# Minibinder design against the ferric uptake regulation protein

The target is the ferric uptake regulation protein from Alphaproteobacteria.

Target sequence: MHSRGKMWQAEVLDILRRRHGPVSAYDVLETLRKTHKNISPTTIYRALSALTKSGQVHRVESLNAFIACQCERHQHASILSICEQCGSVEESVDPDLVKGLSSVICKSGFSPMRHVIEVLGTCGSCRTGKAQS

Starting binder: GFESVEEMAAFFRRNMSAMGREFKERGLARLLNPVYFKMMEAEAKGVSPEEYAREFRRALRRAKRRLSPEDFEELIRGMRELARRASQ

In silico complex, binder last:
Amino acid sequence: MHSRGKMWQAEVLDILRRRHGPVSAYDVLETLRKTHKNISPTTIYRALSALTKSGQVHRVESLNAFIACQCERHQHASILSICEQCGSVEESVDPDLVKGLSSVICKSGFSPMRHVIEVLGTCGSCRTGKAQS
Amino acid sequence: GFESVEEMAAFFRRNMSAMGREFKERGLARLLNPVYFKMMEAEAKGVSPEEYAREFRRALRRAKRRLSPEDFEELIRGMRELARRASQ
């Protein structure tokens, strides 16, 4: 892994941390192109893939977009709550819930590798009709 | 317009940035995103034109299963419209 690869990971993570919502791979590419005109889609793919593998980024599968991990432990068993009105994504982690899912699944002999748990709904702000900042 | 997925895949490969820009400007990025990221992967692996077309076909089949029929038709229409304008 070149040190430039770690530089791109840091740049991509910074973009995701500054955004209030999921960011597509295209939007990451275009944001970086404002300061690095010739950056390739390949560079973005590699950075996002590495950050996702390390748990620093979560892929929002239903939107095919990315968020920075919102918890300090960078776990892969996050529950993502996606607001259909404003697009916000909130991350929660519940080890007991994930353990329960694994218990049910493993009874059949299935061996889970990772969980993708996405719940679509309406966030508190949109539910009350109060659009703040 | 394109008569085959292979022709569409070749156009997509040559025009990835324009494709992404077009869909974002139309508010349709959600429809393109799953195809776009998958094809970034194919490009990173340096696949042959034949492999690229196979991966593109797989990405479209997946999109067809996951999108409503209306959204999938909009995705295809958007790509074909960009190709039509680019050939003028």

All structures, and all gains or losses in binding, are computed rather than measured.

## Binder helices 1, 2 and 4

The first trial combines K24L in binder helix 1 with E41M in helix 2. The starting design has no reliable pose, so neither residue has known contacts. The mutations are predicted to compromise affinity and are dropped. The variant's pose is also uncertain, leaving the loss unexplained.

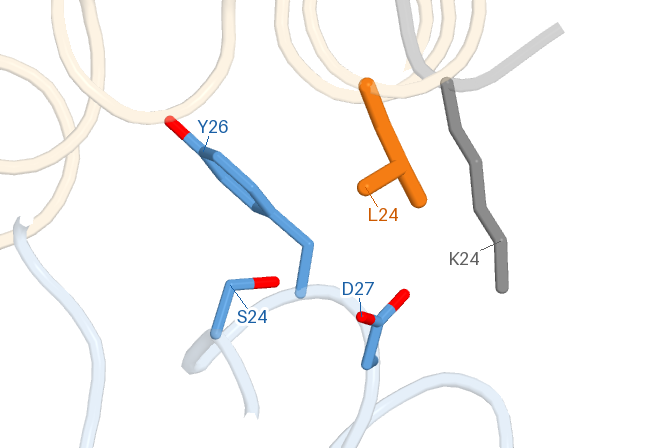
K24L near target Ser24, Tyr26 and Asp27, with the old side chain gray, the new one orange and target residues blue. Each close-up shows one of several predicted models, with close polar atoms joined by dashes; the text goes by what most predictions agree on, which may be fewer bonds.

A44E puts a charge in helix 2 of the same unplaced binder. After A44E, the modelled binder holds the target more loosely than the starting design does. There is again no dependable pose to interpret.

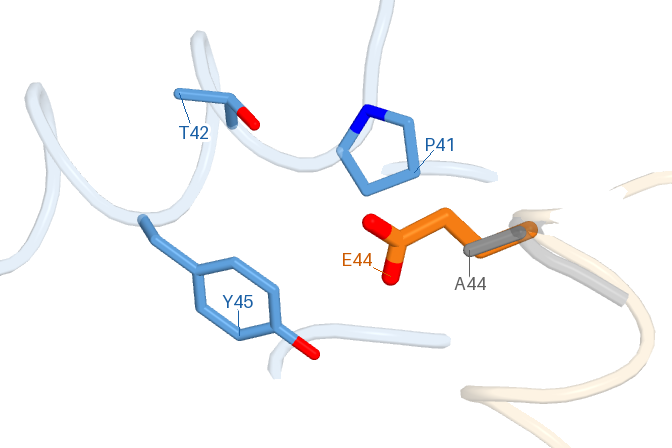
A44E near target Pro41, Thr42 and Tyr45, with the old binder laid onto the new pose.

Next come P34Q in helix 2 and R77A in helix 4, where contacts are likewise unknown. Incorporating both is expected to boost affinity, and this variant becomes the current lead. A pose emerges in which Gln34 grazes target Asn64 and Ala77 makes no lasting contact. Removing a proline may steady helix 2, but neither mutation is tested alone.

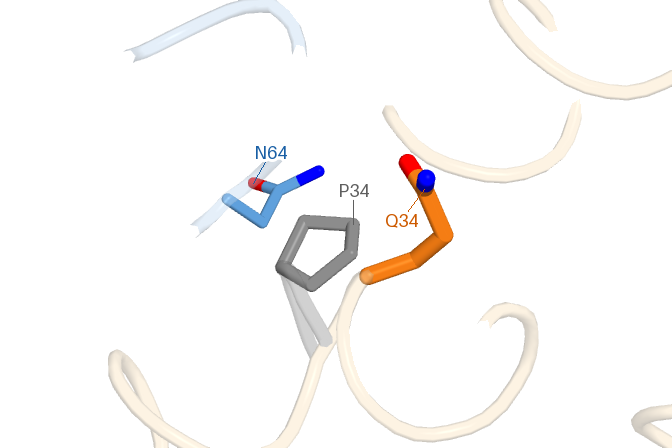
P34Q beside target Asn64.

## Around target Tyr26 and Tyr45

G20L adds a side chain in helix 1, where Gly20 just brushes target Tyr26. On this prediction, it would make binding much weaker. The binder can no longer be placed reliably, perhaps because there is little room beside the tyrosine ring.

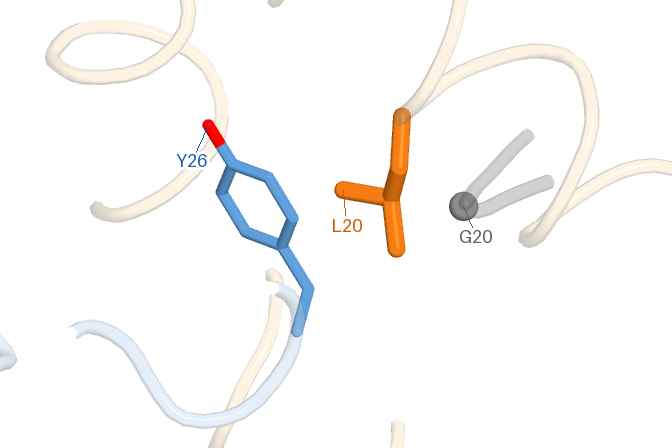
G20L beside target Tyr26.

A44L enlarges an alanine that rests against target Thr42 and Tyr45. The mutation severely compromises predicted affinity. The pose becomes uncertain, suggesting that leucine is too big for this spot.

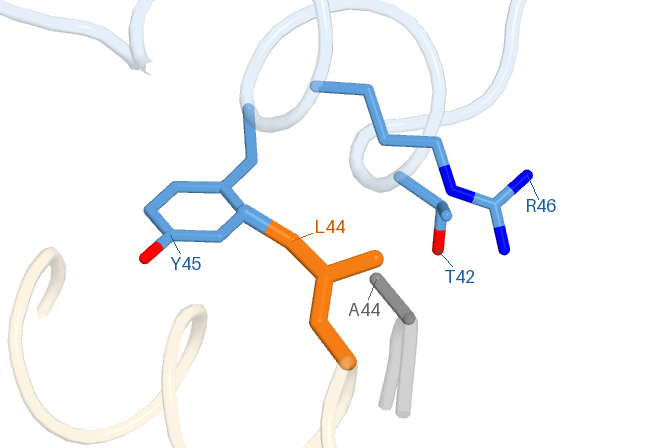
A44L with target Thr42, Tyr45 and Arg46.

Y36F removes the hydroxyl from a helix 2 ring that lies against target Tyr26. After Y36F, the modelled binder holds on more tightly than the current lead does, and the mutation is kept. Phe36 retains the contact, so the contact itself does not explain the gain. Possibly a plain ring is easier to bury here than a hydroxyl.

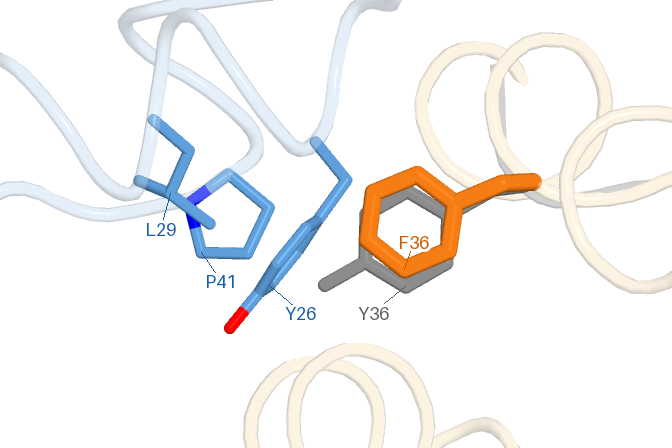
Y36F with target Tyr26, Leu29 and Pro41.

F36L and A44I together alter the ring on target Tyr26 and the alanine on target Thr42 and Tyr45. Incorporating them is expected to reduce affinity sharply. No trustworthy pose remains. Crowding at position 44 would fit the A44L result, though losing the ring may also contribute.

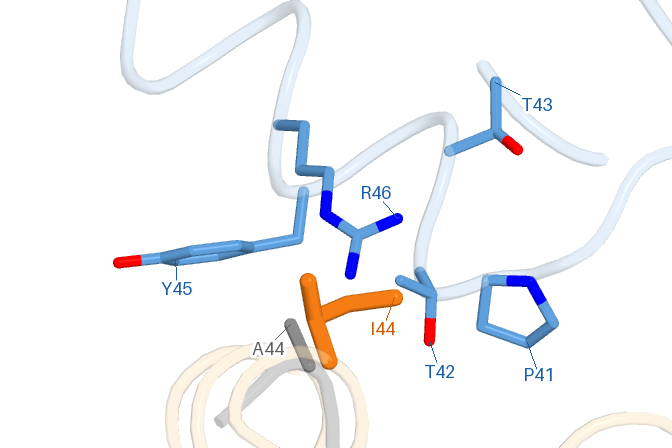
A44I near target Pro41, Thr42, Thr43, Tyr45 and Arg46, with the variant laid onto the earlier design's pose.

## Target Arg33 and the surfaces facing helix 2

S17V and A18R change neighbours in helix 1. Ser17 hydrogen-bonds to target Arg33, while Ala18 has no stable contact. On this prediction, the pair would make binding much stronger, and both join the current lead. Val17 nestles against target Arg33 and Pro41, and Arg18 stays clear of the target. Nonpolar contact with the proline ring and the arginine's hydrocarbon stem may outweigh the lost hydrogen bond, although an indirect effect of Arg18 cannot be excluded.

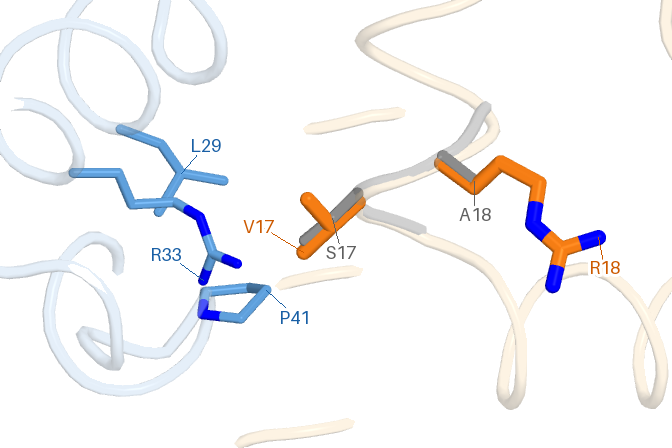
S17V and A18R with target Leu29, Arg33 and Pro41.

F37V shrinks a helix 2 residue that touches target Ala25, Tyr45, Leu48, Arg59 and Phe66. The mutation compromises predicted affinity. Valine no longer reaches Leu48, and binder Arg66 loses its hydrogen bond to the backbone of target Glu61. The smaller side chain probably underfills this largely hydrophobic pocket.

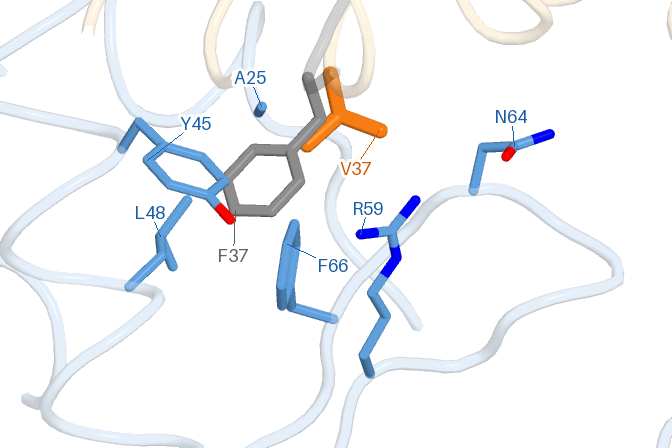
F37V with target Ala25, Tyr45, Leu48, Arg59, Asn64 and Phe66.

A44P replaces the alanine that contacts target Thr42 and Tyr45 and, in the current lead, hydrogen-bonds through its backbone to target Arg46. After A44P, the modelled binder holds on far more loosely. Pro44 only skims Thr42, and the hydrogen bond is gone, although binder Phe36 picks up target Leu29. Proline likely distorts the helix at a site where every replacement for alanine has fared poorly.

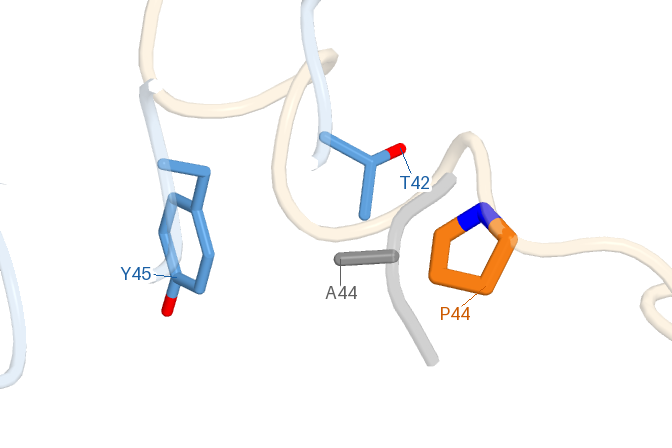
A44P with target Thr42 and Tyr45.

## Target Tyr26, Glu30, Glu61 and nearby residues

G20Y is paired with R66H. Gly20 lightly contacts target Tyr26, and Arg66, in helix 3, hydrogen-bonds to the backbone of target Glu61. Incorporating both is expected to reduce affinity greatly.

Tyr20 leans on target Tyr26 and hydrogen-bonds to target Ser24, but His66 makes no persistent contact. Elsewhere, binder Val17 trades target Pro41 for Tyr26 and Leu29, and binder Asn33 bonds to the backbone of target Leu63. Binder Arg21 loses its backbone bond to Tyr26, and binder Lys24 no longer lies against target Glu30. Bulk at position 20 may displace helix 1, consistent with G20L, but the lost Arg66 bond could also matter.

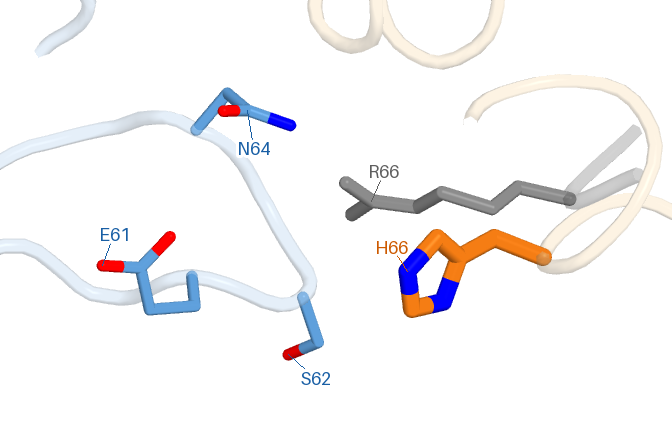
R66H with target Glu61, Ser62 and Asn64.

R21Q and F37Y change the residue whose backbone bonds to target Tyr26 and the ring in the pocket by target Tyr45. On this prediction, they would make binding about the same, so the current lead stands. Gln21 keeps the bond, which needs no particular side chain. Tyr37 keeps the phenylalanine's contacts, and binder Phe36 gains target Leu29. The pocket appears to tolerate a hydroxyl.

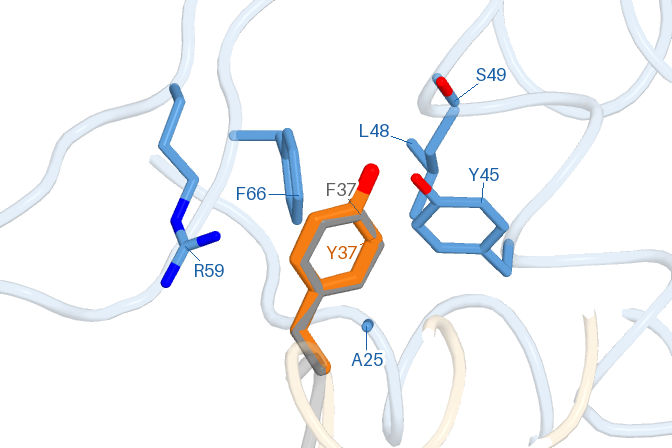
F37Y with target Ala25, Tyr45, Leu48, Ser49, Arg59 and Phe66.

The next trial combines K24E and M40I. Lys24 lies against target Tyr26 and Glu30 and forms salt bridges with Asp27 and Glu30. Met40 reaches target Ala25, Leu29, Pro41, Ile44 and Tyr45. The mutations badly compromise predicted affinity.

Glu24 still touches Tyr26, but loses the salt bridges and puts a negative charge near Asp27. The shorter, branched Ile40 keeps only Pro41 and Tyr45, while binder Phe36 gains target Ala25. Charge repulsion and poorer filling are both plausible causes, and this trial cannot separate them.

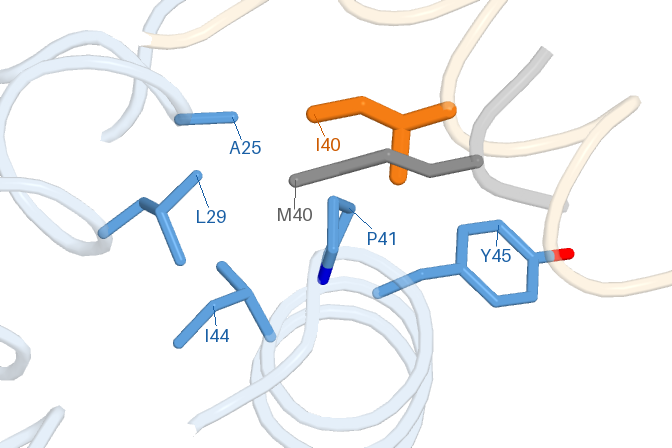
M40I with target Ala25, Leu29, Pro41, Ile44 and Tyr45.

R21W and K24R alter the residue backbone-bonded to target Tyr26 and the lysine paired with target Asp27 and Glu30. After these mutations, the modelled binder holds on far more loosely than the current lead does. Trp21 and Arg24 preserve the earlier contacts, so the interface offers no clear explanation.

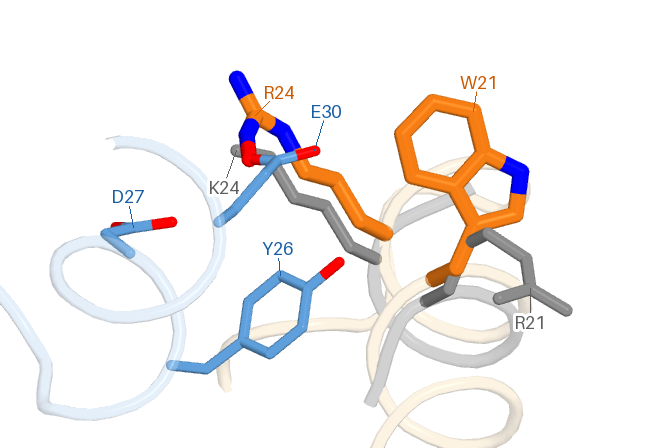
K24R and R21W with target Tyr26, Asp27 and Glu30.

F37Y returns to the hydrophobic pocket, now with E41K, which reverses the charge of a residue resting on target Tyr45. Incorporating them is expected to leave affinity essentially unaltered, and neither is adopted. Both positions keep their contacts, and binder Phe36 again gains target Leu29. Position 41 may rely more on its side chain's hydrocarbon stem than on its charge.

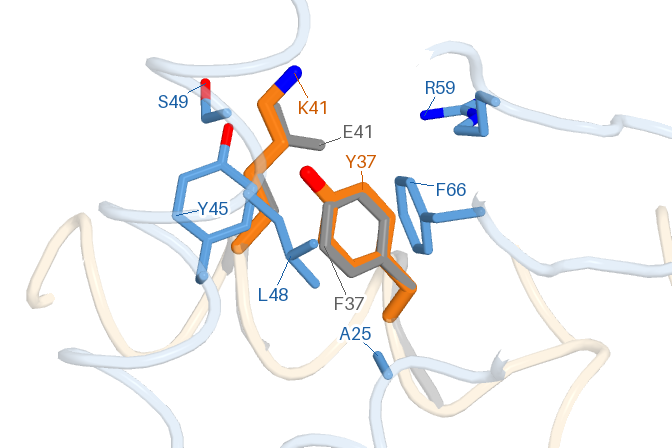
F37Y and E41K with target Ala25, Tyr45, Leu48, Ser49, Arg59 and Phe66.

K24R and F36V change two residues that touch target Tyr26, with Lys24 also bridging to target Asp27 and Glu30. On this prediction, they would make binding weaker. Arg24 retains only Glu30, Val36 still meets Tyr26, and binder Phe37 loses target Arg59. Valine may cover less of the tyrosine, or arginine may fit less well than lysine.

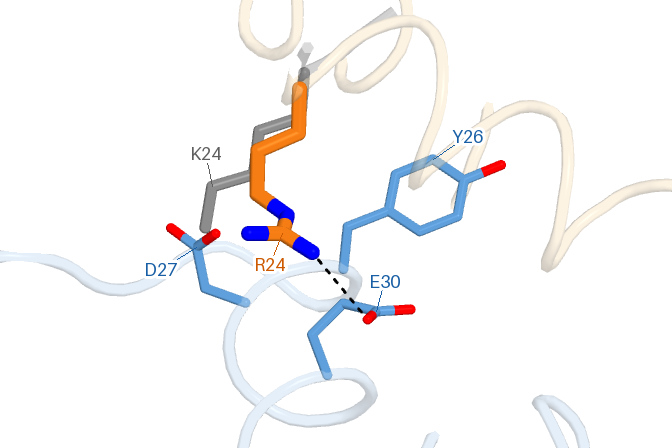
K24R with target Tyr26, Asp27 and Glu30.

F11L changes a helix 1 residue with no consistent target contact. The mutation is predicted to spare affinity and is not carried forward. Leu11 also stays off the interface, which probably explains the neutral result.

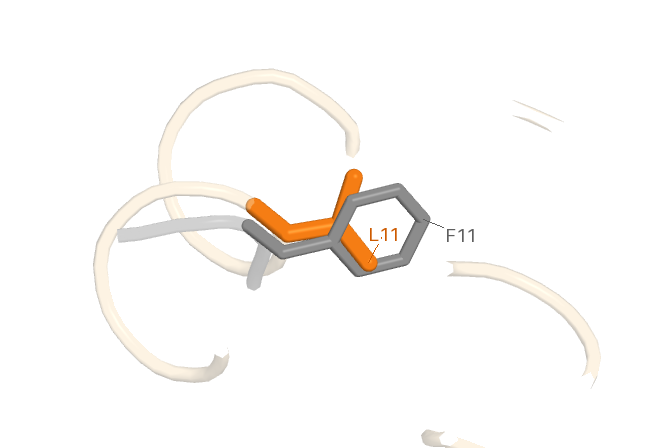
F11L, with no target residue close enough to be drawn.

## What the target wants from a binder

The best design carries S17V, A18R, P34Q, Y36F and R77A. It has a confidently modelled interface and is predicted to bind far better than the starting design.

Final binder: GFESVEEMAAFFRRNMVRMGREFKERGLARLLNQVFFKMMEAEAKGVSPEEYAREFRRALRRAKRRLSPEDFEELIAGMRELARRASQ

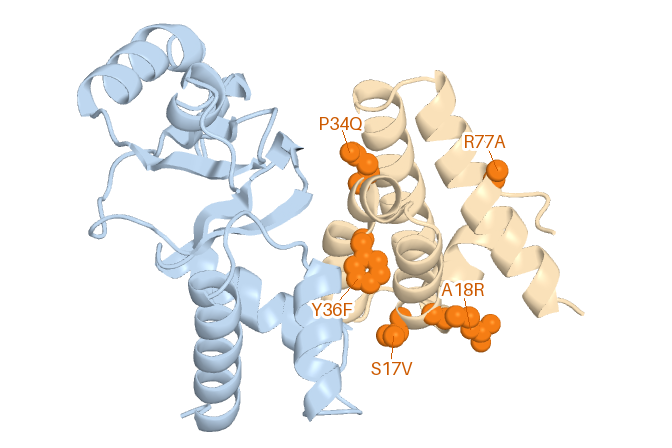
The whole final complex, with the target pale blue, the binder pale orange and side chains that differ from the start as orange spheres.

The predictions favor a mostly nonpolar face on binder helix 2. Phenylalanine at 36 covers target Tyr26, and phenylalanine or tyrosine at 37 fills the pocket lined by target Ala25, Tyr45, Leu48, Arg59 and Phe66. A long, flexible methionine at 40 reaches the target's surface from Leu29 to Tyr45. Position 41 appears to accept glutamate or lysine, while 44 does best as alanine, close against target Thr42 and Tyr45.

In helix 1, the favored design sets Met16 and Val17 against target Pro41, keeps glycine at 20 and bonds to target Tyr26 through the backbone at 21. Binder Lys24 pairs with target Asp27 and Glu30, and Arg66 in helix 3 bonds to the backbone of target Glu61.

The predictions most clearly disfavor bulk at binder positions 20 and 44, proline at 44 and valine at 37. With less certainty, because the mutations came in pairs, they also disfavor replacing Lys24, Met40 or Arg66, putting tryptophan at 21, and removing the ring at 36.